Binder design against a Ruegeria DUF6497 family protein

The target is a DUF6497 family protein from an unclassified Ruegeria.

Target sequence: MFSALCSPGLAQSDAPLPVPSGQPVHLDDVLLDNNPGELWVRFRFIAPRIGGTVGRITYDVASKDMEHLCQILAVPYVAEHELQPARVVISLSDRPLEFGDVAPDATQFFEAYRLEQSRCIWEGL

Starting minibinder: RREEFLKELAKENGKEIPISYFEQVLENNPDAPPEELASHLLLVVSDKGGPVSEELKKLTLEFMKEERAQ

All structures and rankings here come from computed predictions, and none reflects a measured affinity.

How does the starting binder fare with K15→E + P18→S + E36→I?

Prediction: It ranks far worse. In the original, K15 hydrogen-bonds to the backbone of target G100, P18 rests against target V102 and P104, and E36 lies on target W122. The new design cannot be placed reliably, and no single swap can be blamed. The starting binder remains the current lead.

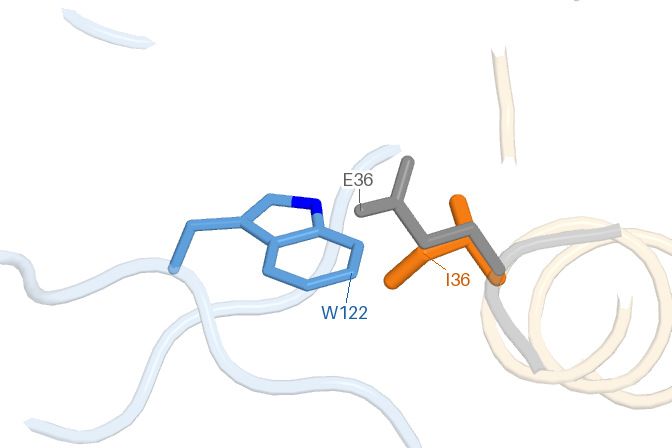
E36→I beside target W122, overlaid on the earlier pose, with the old side chain gray, the new one orange and target residues blue. Here and below, any dashes link polar atoms that lie close in one sampled model; a bond that most other predictions lack is treated as absent in the text.

What does K48→M + K57→E do?

Prediction: This design ranks worse. K48, in the binder's third helix, hydrogen-bonds to target Q108 and the backbone of target D101. Methionine touches target V102 but lacks the amino group for those bonds, a plausible cost. The other swap, which removes a faint contact with target L125, may also contribute.

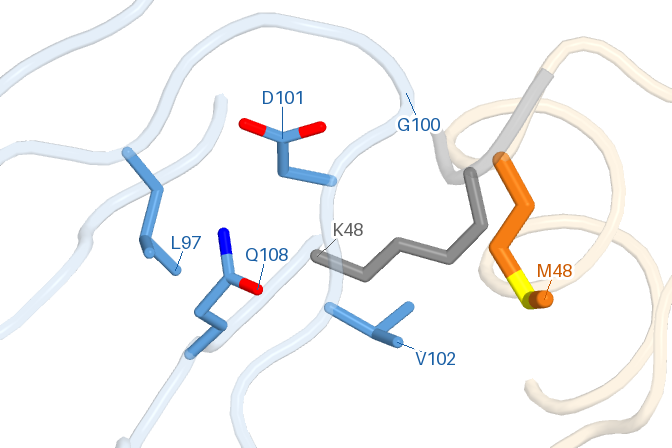
K48→M among target L97, G100, D101, V102 and Q108.

What about Q24→N + S46→Y + K48→Y?

Prediction: The ranking is far worse, and the binding position becomes uncertain. All three original residues make hydrogen bonds to the target: Q24 to the A106 backbone, S46 to R42, and K48 to D101 and Q108. A shorter amide and two bulky rings could each disturb that network.

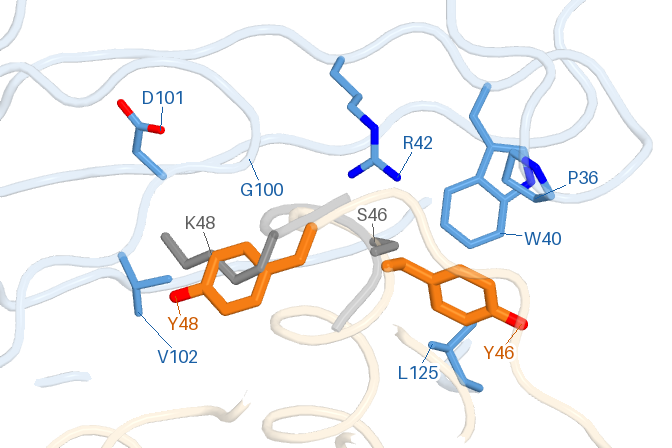
K48→Y and S46→Y with target W40, R42, G100, D101 and V102.

What happens with P18→D alone?

Prediction: It ranks far worse, with no dependable placement. Proline, in the binder's second helix, sits against target V102 and P104. A charged carboxylate probably suits this nonpolar patch poorly.

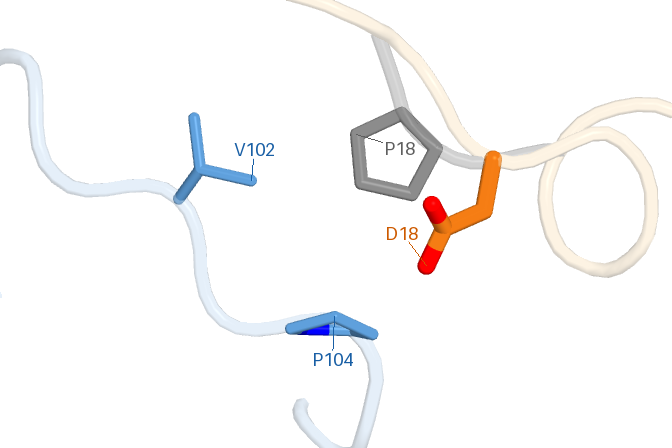
P18→D near target V102 and P104, superimposed on the earlier pose.

How does N29→H compare?

Prediction: The design ranks better and becomes the current lead. This binder loop position only grazes target Y59 as asparagine, whereas histidine settles against it. Binder H40 also gains contact with target E111 and W122. The broader surface of a ring likely helps beside the tyrosine.

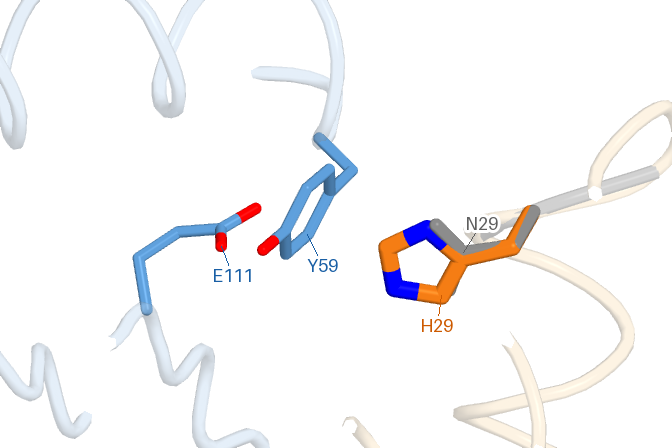
N29→H with target Y59 and E111.

Where does P18→D + S20→A + D47→E land?

Prediction: It ranks worse than the current lead. D18 touches target P104 but loses V102, and A20 cannot make serine's hydrogen bond to the P104 backbone. In the third helix, E47 keeps the salt bridge to target R44 and adds one to target R42. That gain does not rescue the combination.

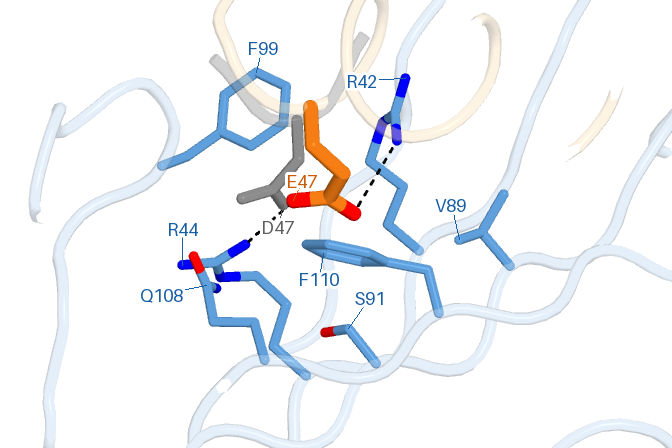
D47→E near target R42, R44, F99 and F110.

What comes of K15→G + G49→A?

Prediction: This pair ranks better, and both swaps enter the current lead. K15 gives up its contacts with target G100 and V102, and neither new residue consistently touches the target. Meanwhile binder E16, Y21 and P51 pick up target V102, Q108 and P36, respectively. The benefit may be indirect, and it cannot be assigned to either swap.

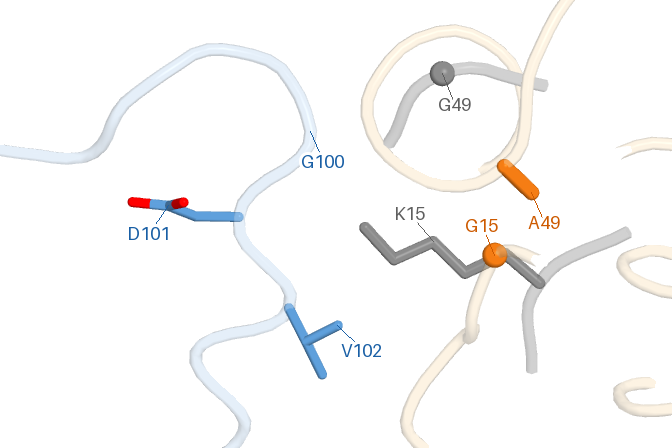
K15→G and G49→A beside target G100, D101 and V102.

What is the effect of N28→D?

Prediction: A worse ranking follows. Both side chains lie against target Y59 and F109, but aspartate brings a negative charge to these aromatic rings, which may be unfavorable. Binder Q24 also loses its hydrogen bond to the backbone of target A106.

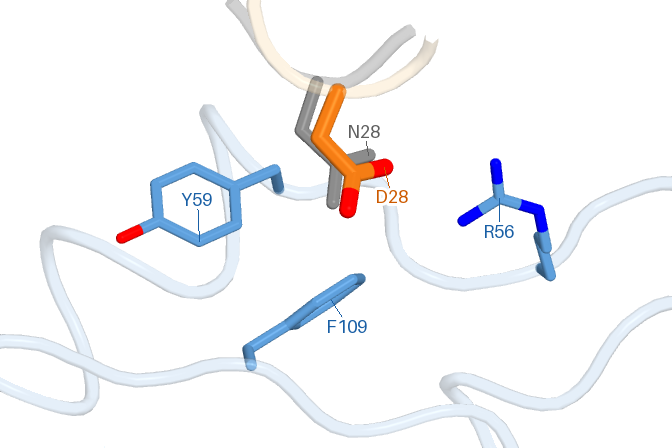
N28→D with target R56, Y59 and F109.

How does H40→R + D47→E + K57→Y fare?

Prediction: It ranks far worse, and the binder shifts position. Binder residue 40 trades its hydrogen bond with target E111 for a salt bridge with target E123, but approaches the like-charged target R87. Y57 meets target P36 instead of L125. E47 bridges target R42 and R44 but loses its backbone bond to G100, while the second helix loses contacts with target V102 and P104. New salt bridges need not make a better interface.

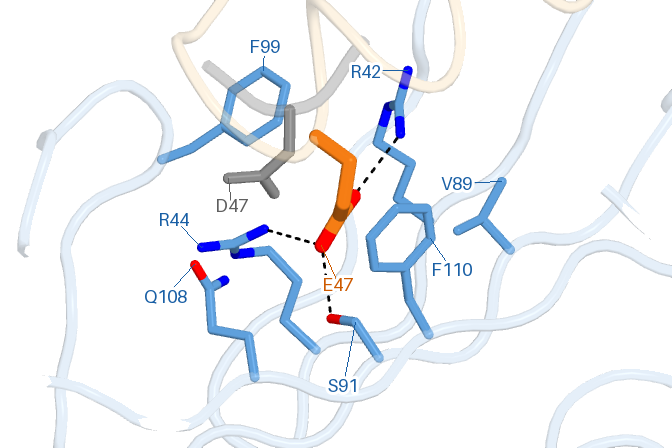
D47→E among target R42, R44, S91, F99 and F110.

What does E12→R + P18→I + P51→G bring?

Prediction: The design ranks better, so all three swaps join the current lead. Position 12 stays clear of the target, I18 gives up proline's contacts, and G51 leaves target P36 and just brushes N35. Neighbors take over: binder I17 meets target V102, while binder Y21 and Q24 engage target P104. This resettling may explain the gain, and it shows that proline is not required at position 18.

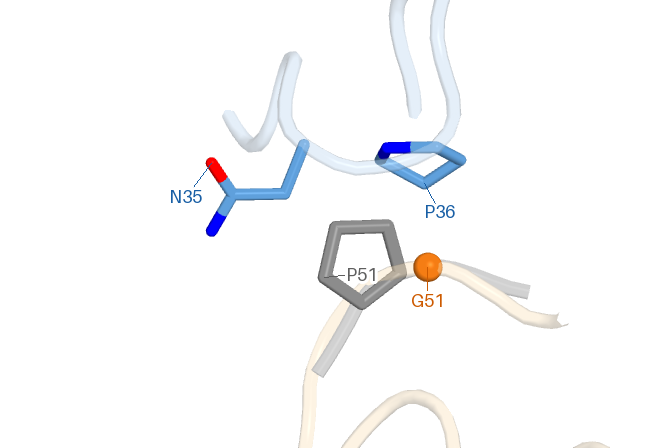
P51→G near target N35 and P36.

What happens with K48→W?

Prediction: This single swap ranks far worse and leaves no trustworthy model of the complex. Lysine runs along target D101 and V102 and hydrogen-bonds to Q108 and the D101 backbone. A rigid, bulky indole probably cannot reproduce that combination of reach and bonding.

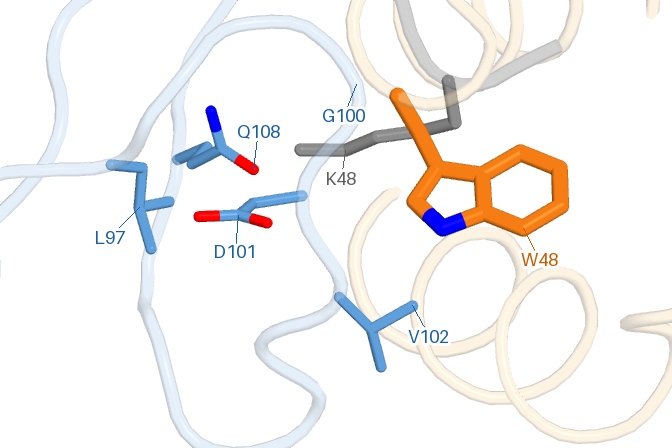
K48→W with target L97, G100, D101, V102 and Q108.

What about N28→I?

Prediction: It ranks about the same, and the current lead keeps asparagine. Isoleucine touches the same target rings, Y59 and F109. The site appears to accept either of these uncharged side chains, with no reward for the more hydrophobic one.

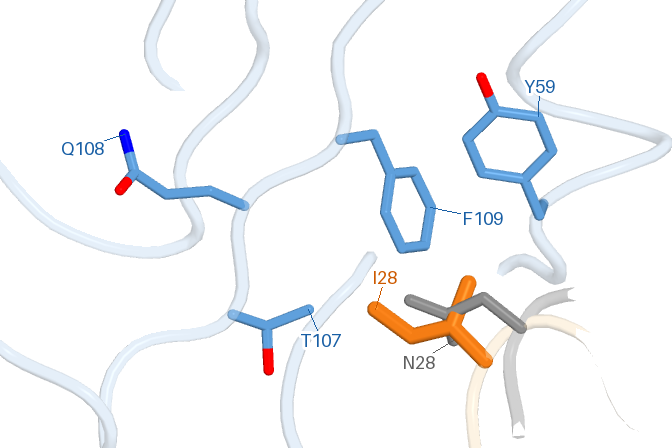
N28→I beside target Y59 and F109.

How does I17→L compare?

Prediction: The design ranks worse. Both isomers touch target V102 from the binder's second helix, so the contacts do not explain the difference.

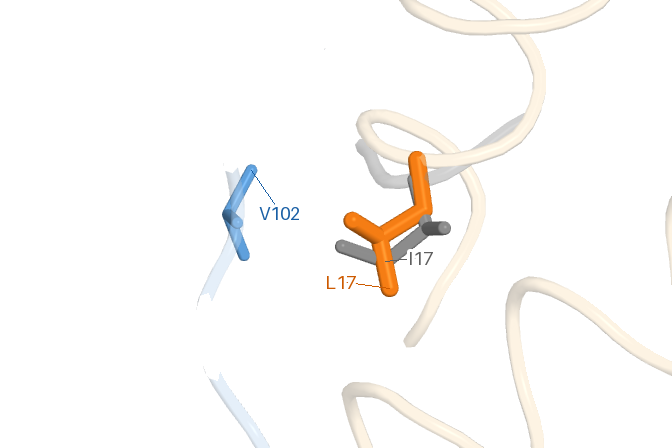
I17→L next to target V102.

What does Y21→D do?

Prediction: It ranks far worse. Tyrosine lies against target P104 and hydrogen-bonds to the backbone of target A103, and aspartate does neither. Binder I17, S20 and Q24 also lose contacts with this target loop, suggesting that the large ring helps seat the whole helix.

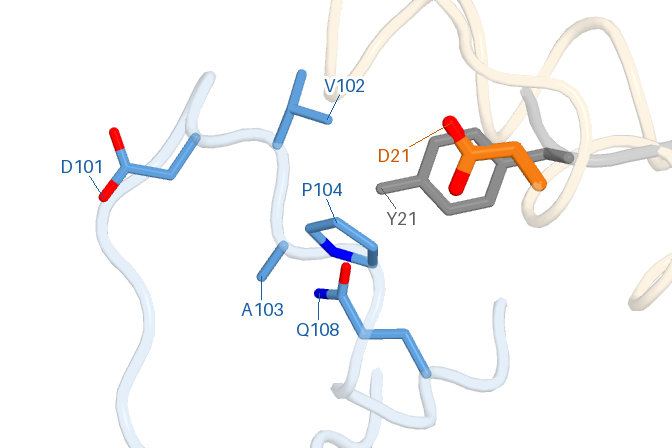
Y21→D near target V102, A103 and P104.

Where does N28→L + L42→F + K48→Q land?

Prediction: The combination ranks far worse. Binder F42 makes fuller contact with target L125, but L28 keeps only target F109 and loses Y59. Q48 retains the bond to the backbone of target D101 while losing the one to Q108, and binder D47 loses its backbone bond to target G100. These losses may add up, though their shares are unknown.

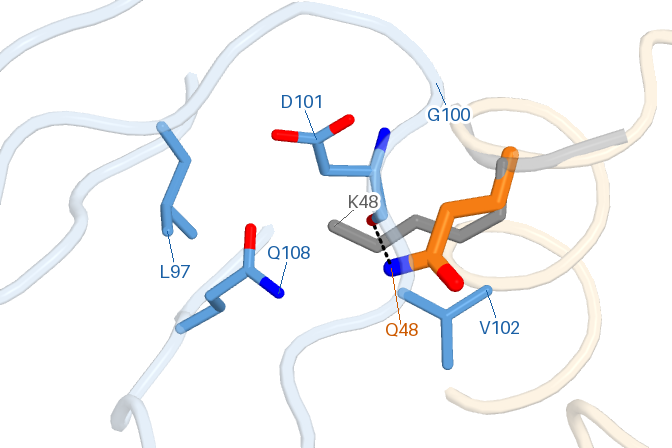
K48→Q with target G100, D101, V102 and Q108.

What comes of L43→V + V44→A + S46→Q?

Prediction: It ranks far worse, and the binder has no convincing placement. In the current lead, L43 nestles among target W40, V89, F110, E111, A112 and L125. Binder V44 touches target F110, and S46 hydrogen-bonds to target R42. Shrinking the first two may leave this largely hydrophobic site underfilled, and glutamine may crowd serine's spot.

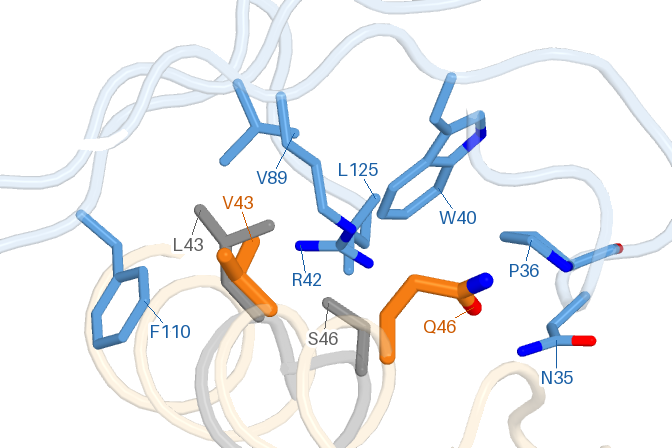
L43→V and S46→Q near target W40, R42, V89, F110 and L125, overlaid on the earlier pose.

What is the effect of Y21→F?

Prediction: The ranking is essentially unchanged, so tyrosine stays. Phenylalanine loses the hydrogen bond to target A103 but lies against target V102 and P104. Set beside the aspartate result, this suggests the ring matters more than its hydroxyl.

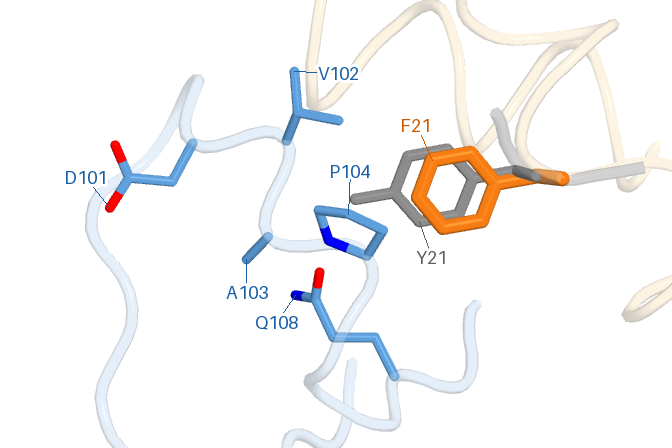
Y21→F with target V102, A103 and P104.

The best design overall carries E12→R + K15→G + P18→I + N29→H + G49→A + P51→G. It ranks far better than the start, and its interface is predicted with confidence.

Final sequence: RREEFLKELAKRNGGEIIISYFEQVLENHPDAPPEELASHLLLVVSDKAGGVSEELKKLTLEFMKEERAQ

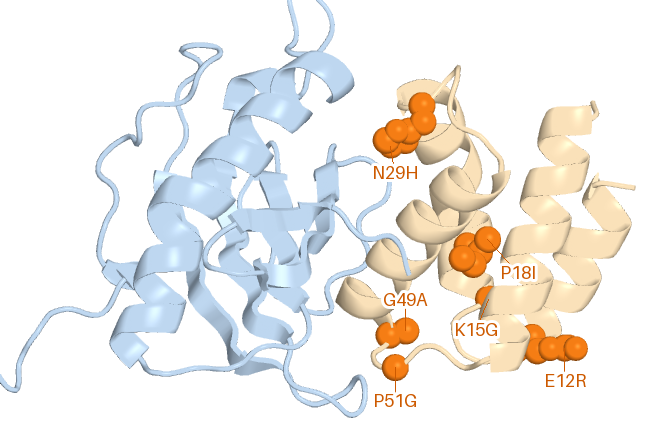
The final complex, with the target pale blue, the binder pale orange and side chains that differ from the start as orange spheres.

The predictions favor a binder whose third helix sets L43 and V44 on the hydrophobic surface around target F110, with small, polar S46 bonding to target R42 and acidic D47 pairing with target R44. They favor lysine at binder position 48, reaching target D101 and Q108. Every design that replaces it ranks worse, although only tryptophan is tested alone.

Along the second helix, the predictions favor isoleucine at 17 against target V102 and an aromatic ring at 21 against target P104. Binder E27 pairs with target R56, while an uncharged residue at 28 and histidine at 29 cover target Y59. They disfavor aspartate at binder positions 18, 21 and 28, tryptophan at 48, and combinations that shrink the hydrophobic core of the interface or gain salt bridges while losing hold of the target loop from G100 to P104.